Student: The target is an Ariadne domain-containing protein from Acariformes.

Its sequence is: MNAREALKKYLFYYERWENHARSLRLEAQTLEQIKTRIHEKVMSNKGTWIDWQYLLDAASLLAKCRYTLQYTYPYAYYMESSRKQLFEYQQAQLEAEIENLSWKIERAETTDRGELENQMDIAEKRRSTLLKDFLSS

The starting minibinder is: QKRYTEEEALEIVQRMPRRMHQYAGAVLAGEDPEAERKFARLKRLMRELYRAYESGDYERVQRLLREAERLV

Computed backbone of the complex, before any changes:
Amino acid sequence: MNAREALKKYLFYYERWENHARSLRLEAQTLEQIKTRIHEKVMSNKGTWIDWQYLLDAASLLAKCRYTLQYTYPYAYYMESSRKQLFEYQQAQLEAEIENLSWKIERAETTDRGELENQMDIAEKRRSTLLKDFLSS
Amino acid sequence: QKRYTEEEALEIVQRMPRRMHQYAGAVLAGEDPEAERKFARLKRLMRELYRAYESGDYERVQRLLREAERLV
């Protein structure tokens, strides 16, 4: 194997990182839509910015979770095989919680606040557990 | 300026993903505020190296290998 062939192999592996980097950029657009929706609610006397701050908190958490997930793929590549299977299971769980959180944020106007905040707790616990299992052990 | 043999180039290139694994871990741990930038720099460099090899621009390959060796 020469340097050119090695580079091709490594770049193919990093496509997962690239896919999630694209998702994170698209989610930045969702954040701007949320700010617009909050502005509209405040301007129509449907609460204050404080009343709607939890939506910004949810969007921030989604970005944090996606960013964590994004870097788990290049991290997992060189993991010891005995731990890699469990790590990949936890990646899949975090991805599922990210998609659920994203779905609820997109439907924030019809999503119960308590339900959204519960999903935020679930997603953050998944993120925290994944990091604990691989960085603190 | 150093010129790299094919064997030396392969050695440098093989260290890049190992270093990127380490930076990914540092990003996840929050232990190095520069880890994200260092990861992104190595990833970009890897892609530029591959493109230089594909185009036969071997002077550019040598420049990029010098940068890569300094970073891995």

Tutor: Every structure and binding outcome discussed here comes from computation, not from experimental measurement.

Student: Would the binder swaps E6P and H21S help or hurt the interaction with the target?

Tutor: Help, by prediction, so both carry forward. In the binder's first helix, Pro6 gives up Glu6's hydrogen bond to the backbone of target Ala3. Ser21 loses histidine's packing against target Tyr75, but still touches Tyr78 and hydrogen-bonds to the Tyr75 backbone, adding a bond to that of Pro74. Binder Ala29 also meets target Phe134. A small hydroxyl may fit well against this backbone, though the step doesn't separate the swaps.

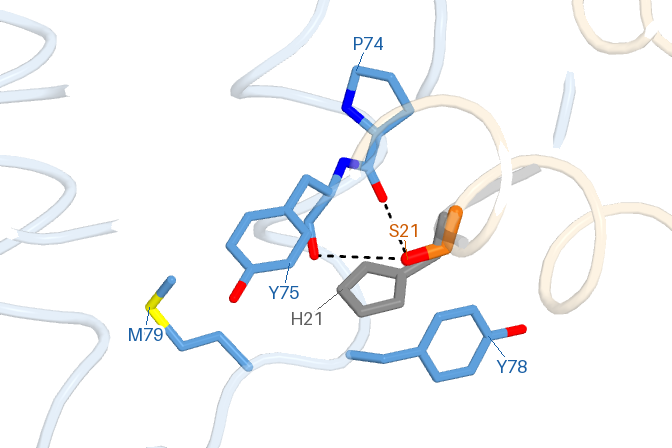
H21S beside target Pro74, Tyr75, Tyr78 and Met79, with the old side chain gray, the new one orange and target residues blue. The close-ups each come from a single predicted structure, whose polar contacts are dashed; the description keeps to bonds found in a majority of the models.

Student: Does binding get worse or better with Q14V and M20L?

Tutor: Neither, the predictions suggest, so the best design so far stands. Binder Val14, like the glutamine before it, only grazes the target, and Leu20 rests against target Tyr14 as methionine did. Binder Ala29 loses target Phe134, apparently at little cost.

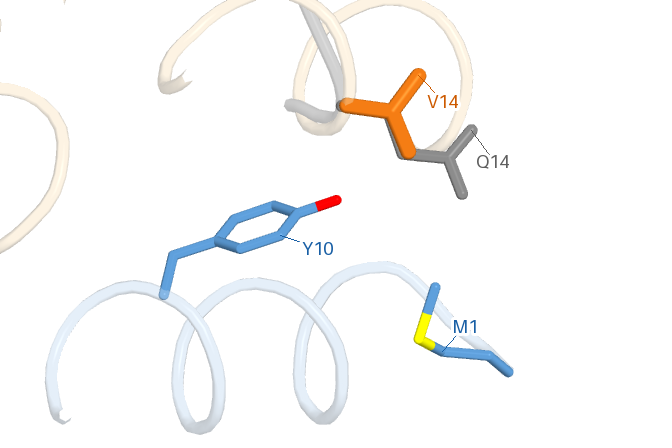
Q14V near target Met1 and Tyr10.

Student: Briefly: S21I with Y50F, and binding?

Tutor: Greatly impaired in the prediction, so neither is kept. Binder Ile21 lies against target Pro74, Tyr75 and Tyr78, but has no hydroxyl for serine's hydrogen bonds, and nearby binder Arg18 and Ala24 lose contacts. On the second helix, Phe50 keeps tyrosine's packing with target Leu7, Lys8 and Leu11 but loses Arg4. This step alone can't apportion the damage.

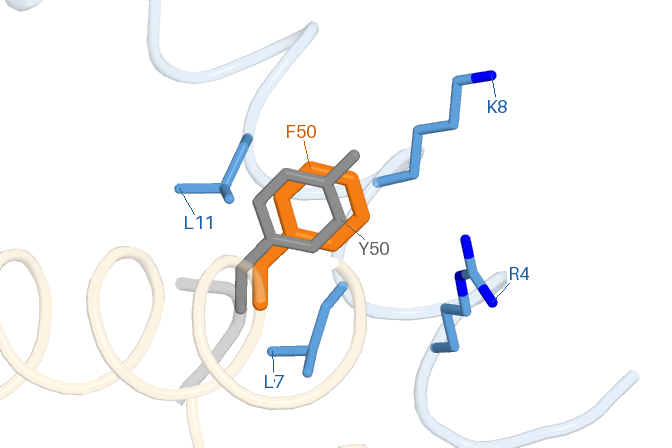
Y50F among target Arg4, Leu7, Lys8 and Leu11.

Student: Does V27M favour or disfavour binding?

Tutor: It strongly disfavours predicted binding and is dropped. Methionine meets the same target rings as valine, Tyr67 and Tyr71, but binder Ser21 loses its bond to target Tyr75 and its contact with Tyr78, and binder Ala29 leaves target Phe134. The longer side chain may push the first helix out of position.

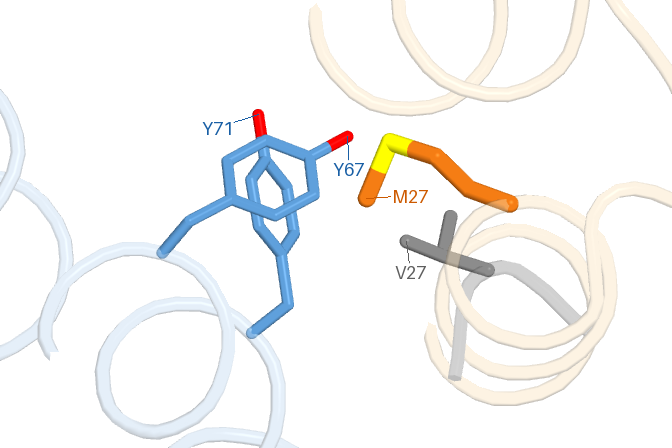
V27M against target Tyr67 and Tyr71.

Student: Would Q14D help or hurt?

Tutor: It is predicted to help, and it joins the best design so far. Binder Gln14 only brushed the target, whereas aspartate hydrogen-bonds to target Tyr10. A carboxylate is a good acceptor for a tyrosine hydroxyl, which plausibly outweighs the lost contact between binder Leu10 and target Asn2.

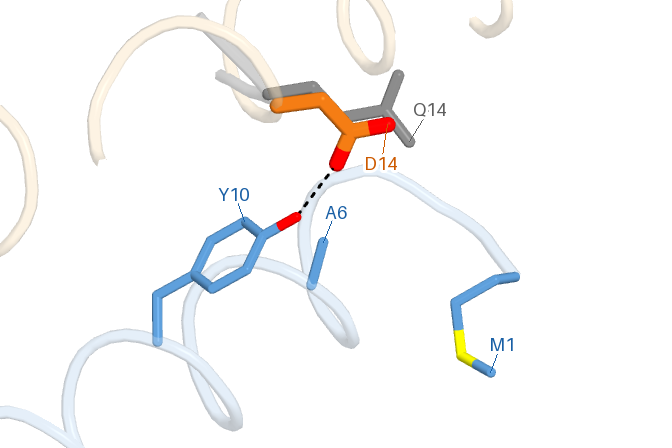
Q14D near target Met1, Ala6 and Tyr10.

Student: Is binding worse or better with D14A and L28F?

Tutor: Far worse, as modelled, so both are discarded. Binder Ala14 cannot keep the hydrogen bond to target Tyr10. Binder Leu28 nestled among target Thr68, Tyr71, Thr72, Tyr75, Leu131 and Leu135; phenylalanine trades the tyrosines and Leu135 for target Phe87, Leu130 and Phe134. The missing bond, the shifted packing or both could be responsible.

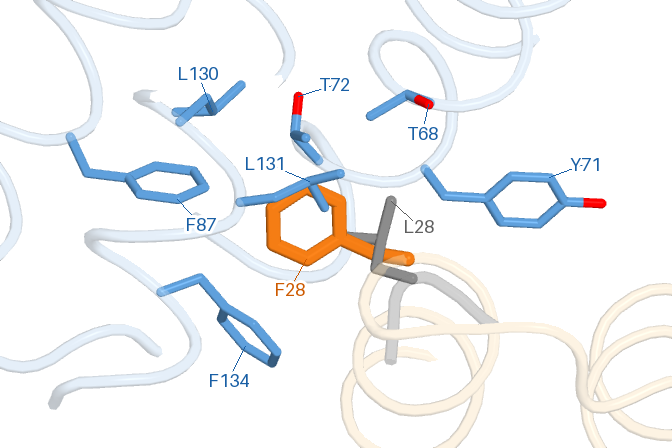
L28F with target Thr68, Tyr71, Thr72, Phe87, Leu130, Leu131 and Phe134.

Student: In short, what do S21H and R47K do to binding?

Tutor: They impair it in the prediction and aren't kept. Restoring binder His21 regains packing against target Tyr75 but forfeits the bond to the Pro74 backbone, while binder Ala24 loses target Tyr71. Binder Lys47 preserves arginine's salt bridge to target Glu18, so position 21 looks the likelier cause.

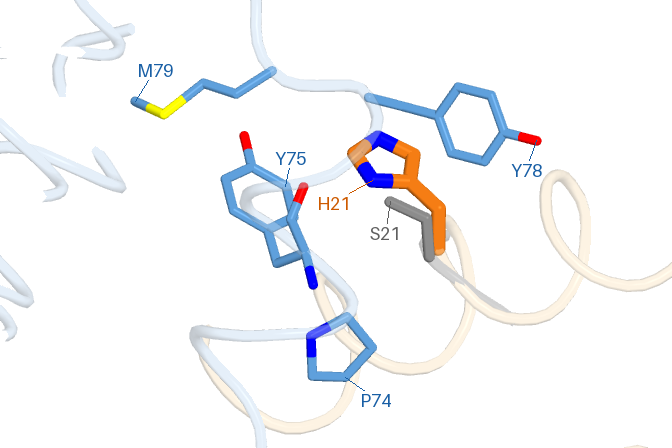
S21H beside target Pro74, Tyr75, Tyr78 and Met79.

Student: Comment on whether E36A with A40E favours or disfavours binding.

Tutor: The pair favours computed binding, and both carry forward. On the binder's second helix, Ala36 surrenders glutamate's hydrogen bond and packing with target Tyr67, while Glu40 reaches target Trp17, where alanine made no lasting contact. Binder Pro17 also gains target Tyr13, and binder Lys43 gains target Tyr14. The helices may settle better against these rings, but neither swap can take the credit alone.

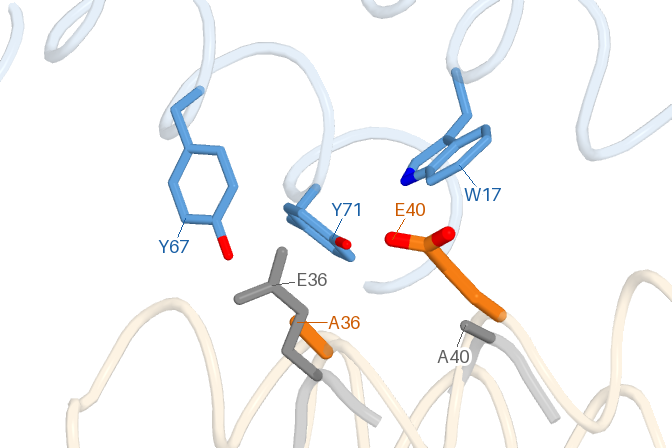
E36A and A40E near target Trp17, Tyr67 and Tyr71.

Student: Would L10I help or hurt the interaction?

Tutor: Neither, really, by prediction, so binder Leu10 stays. Both side chains merely skim target Met1, Asn2, Ala3 and Ala6, so moving the branch point probably has little packing to alter.

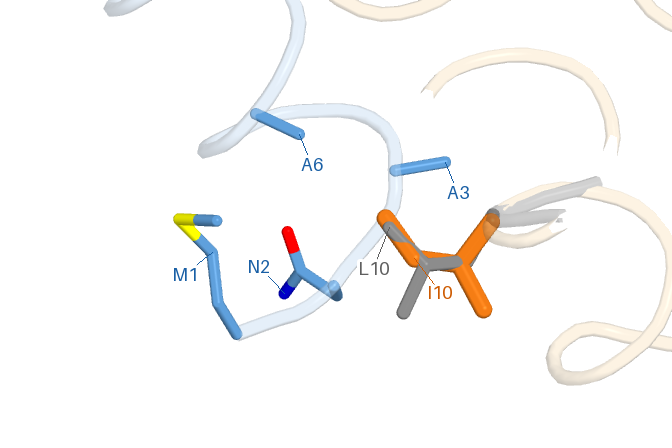
L10I near target Met1, Asn2, Ala3 and Ala6.

Student: Does the variant with A9I and P17D bind worse or better?

Tutor: Worse, it is predicted, and it is set aside. Binder Ile9 makes fuller contact with target Ala3. Binder Asp17 loses proline's contact with target Tyr13, but picks up Tyr77 and hydrogen-bonds to Tyr14 and Tyr78. Those gains don't explain the decline; one possibility is the cost of stripping water from a charge tucked among aromatic rings.

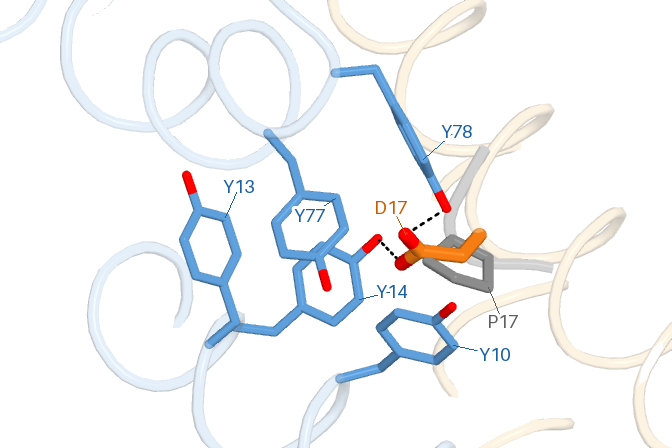
P17D among target Tyr10, Tyr13, Tyr14, Tyr77 and Tyr78.

Student: Briefly: F39L plus K43L, and binding?

Tutor: They impair modelled binding, so neither stays. Binder Phe39 spanned target Tyr14, Trp17, Tyr71 and Pro74, whereas leucine reaches only Trp17 and Tyr71. Binder Leu43 still lies against target Tyr14 and Trp17 but cannot replace lysine's salt bridge to Glu18. Both the smaller packing surface and the missing charge may matter.

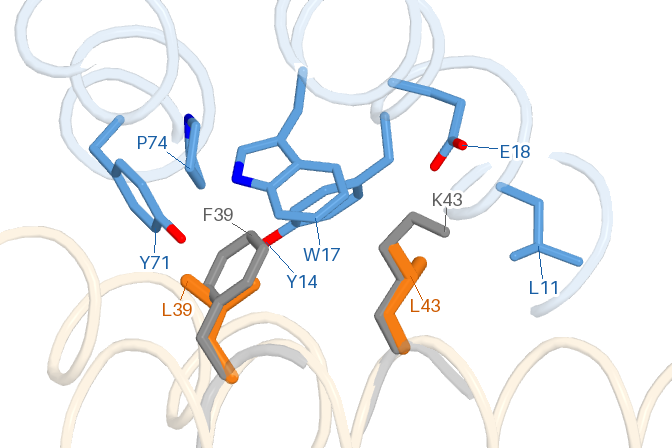
F39L and K43L with target Leu11, Tyr14, Trp17, Glu18, Tyr71 and Pro74.

Student: Do D14F and M20E favour or disfavour binding?

Tutor: They disfavour it heavily in the prediction and are rejected. Binder Phe14 loses the hydrogen bond to target Tyr10 and scarcely reaches the surface. Binder Glu20 bonds to that tyrosine instead, but abandons methionine's packing against target Tyr14, which binder Met46 also loses. The replacement bond apparently can't cover these losses.

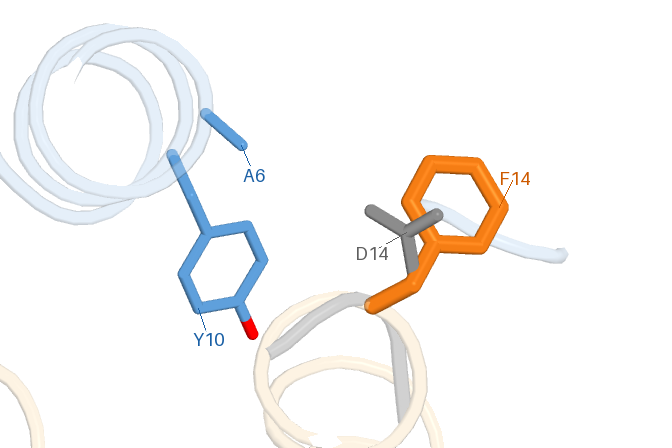
D14F near target Ala6 and Tyr10.

Student: Would E40P and Y50P help or hurt?

Tutor: Hurt, and badly, as computed, so the best design so far is unchanged. Binder Pro40 loses target Trp17, and binder Pro50 retains only Leu7 of tyrosine's target partners. Both sit in the second helix, which proline may distort because it lacks the amide hydrogen needed for helical bonding.

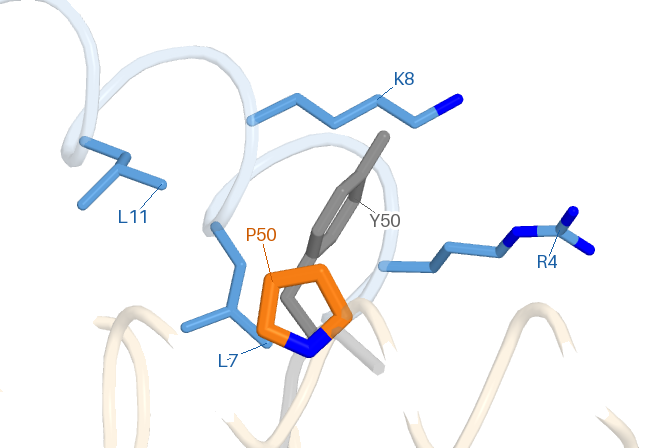
Y50P beside target Arg4, Leu7, Lys8 and Leu11.

Student: Can you tell me whether binding gets worse or better with S21F and Y50L?

Tutor: Much worse, by prediction, and both are dropped. Binder Phe21 leans on target Tyr75 and Tyr78 without serine's bonds to the backbone, and binder Arg18 and Ala24 lose contacts, suggesting crowding. Binder Leu50 gives up target Arg4 but holds Leu7, Lys8 and Leu11. As in the earlier step at these positions, their effects are entangled.

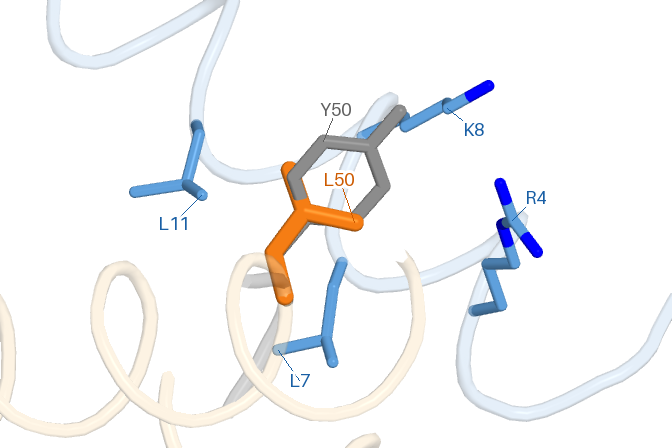
Y50L among target Arg4, Leu7, Lys8 and Leu11.

Student: Y50F alone, and binding?

Tutor: No real effect is predicted, so binder Tyr50 remains. Removing the hydroxyl loses target Arg4, while the ring still covers Leu7, Lys8 and Leu11. This points to S21I as the damaging half of the earlier pair, although the surrounding design has since changed.

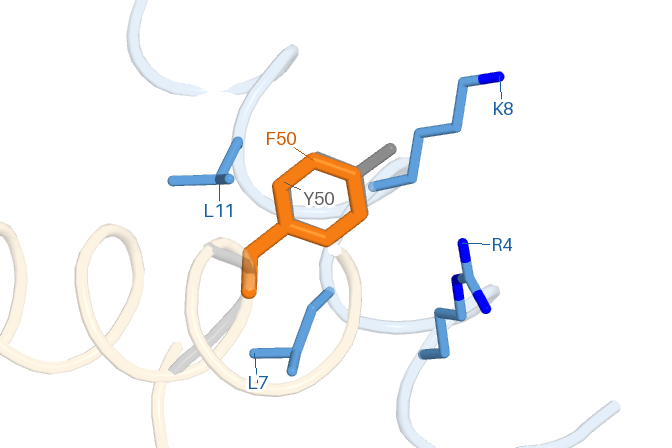
Y50F with target Arg4, Leu7, Lys8 and Leu11.

Student: Comment on whether V27W with L28H favours or disfavours binding.

Tutor: The pair sharply disfavours predicted binding and isn't kept. The variant can't be placed reliably on the target, so its contacts are unknown. Binder Val27 and Leu28 sat against a patch including target Tyr67, Tyr71, Tyr75 and Leu131, where tryptophan may be too bulky and histidine too polar.

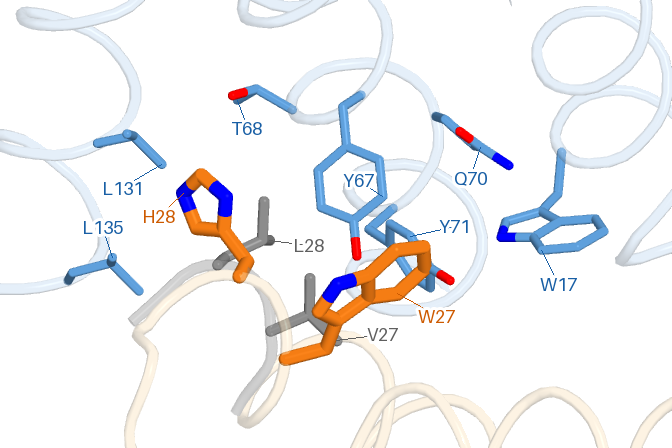
V27W and L28H, laid onto the earlier design's pose, near target Trp17, Tyr67, Thr68, Gln70, Tyr71, Leu131 and Leu135.

Student: Would R47K with Y50L help or hurt?

Tutor: Neither, really, as modelled, so they aren't adopted. Binder Lys47 keeps the salt bridge to target Glu18 and adds contact with Leu11. Binder Leu50 holds target Leu7, Lys8 and Leu11 but not Arg4, whose salt bridge with binder Glu54 gives way to simple packing. Both swaps seem tolerated, which implicates position 21 in the steps that paired them with S21H and S21F.

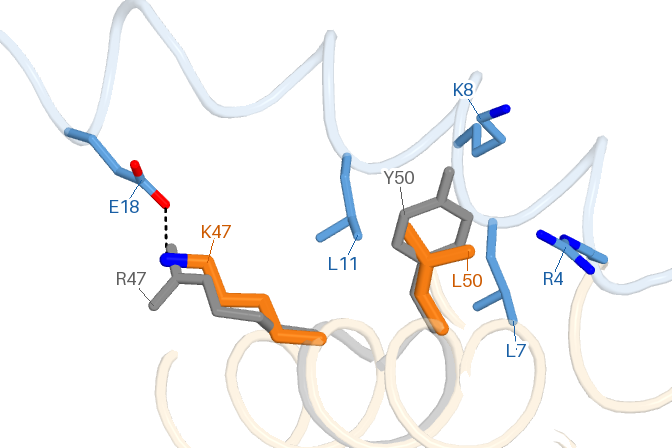
R47K and Y50L beside target Arg4, Leu7, Lys8, Leu11 and Glu18.

Student: Is binding worse or better with Y50R?

Tutor: Far worse, the prediction says, and the swap is discarded. Binder Arg50 retains only Leu11 of tyrosine's target partners. Binder Glu54 loses its salt bridge, and binder Phe39 and Lys43 shed contacts too. A positive charge probably suits neither the nonpolar target Leu7 nor the positive Arg4 and Lys8 beside it.

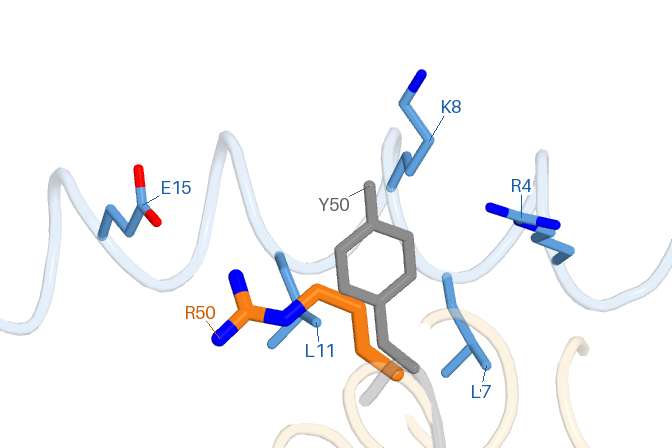
Y50R near target Arg4, Leu7, Lys8, Leu11 and Glu15.

Student: Briefly: E40Y with K43M, and binding?

Tutor: They are expected to impair it, so neither is taken. Binder Tyr40 touches target Trp17 as glutamate did. Binder Met43 keeps target Tyr14 and Trp17 but loses the salt bridge to Glu18. This echoes K43L and suggests that the charge matters, though neither lysine swap appears alone.

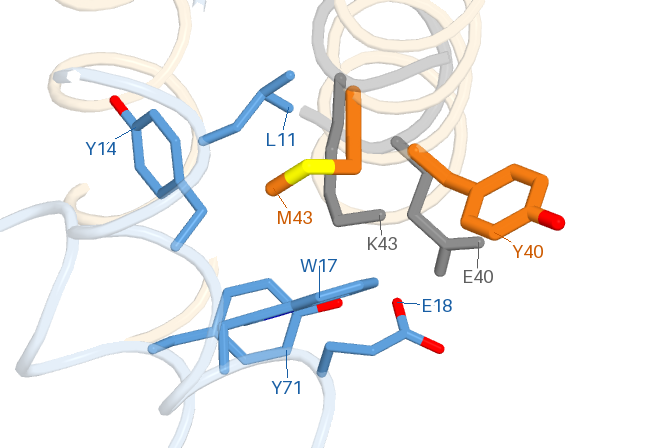
E40Y and K43M with target Leu11, Tyr14, Trp17, Glu18 and Tyr71.

Student: Which design comes out best overall?

Tutor: The one carrying E6P, Q14D, H21S, E36A and A40E, which is predicted to bind far better than the start and has a confidently modelled interface.

Its sequence is: QKRYTPEEALEIVDRMPRRMSQYAGAVLAGEDPEAARKFERLKRLMRELYRAYESGDYERVQRLLREAERLV

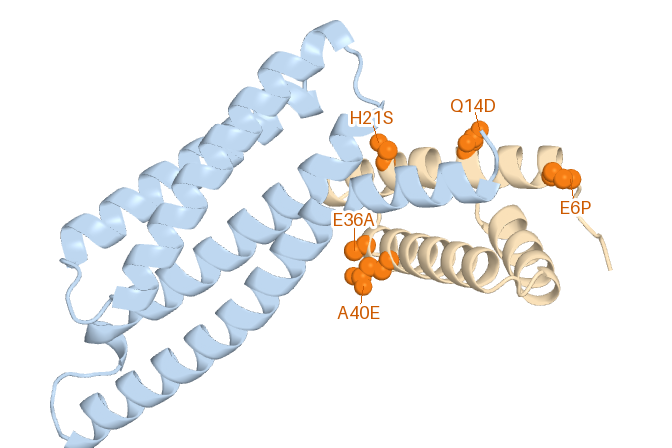
The whole final complex, with the target pale blue, the binder pale orange and side chains that differ from the start as orange spheres.

Student: What does this target want from a binder?

Tutor: The predictions favour close nonpolar packing over its tyrosine-rich helices, with well-placed polar partners. On the binder's first helix, that means aspartate at 14 for target Tyr10, and a small serine at 21 for the backbone of target Pro74 and Tyr75. Binder Val13, Pro17, Met20, Ala24, Val27 and Leu28 supply the packing around them.

On the second helix, they favour keeping the aromatic Phe39, the Ala36 and Glu40 pair, and positive side chains at 43 and 47 facing target Glu18. Binder Met46, Leu49, Tyr50 and Tyr53 gather around target Leu7, and position 50 seems to need hydrophobic bulk, with tyrosine, phenylalanine and leucine all serving.

The clearest things to avoid in the binder are methionine at 27, arginine at 50 and large side chains at 21. With less certainty, since the swaps come in pairs, the predictions also discourage proline at 40 or 50, acids at 17 or 20, rings at 28 and an uncharged residue at 43.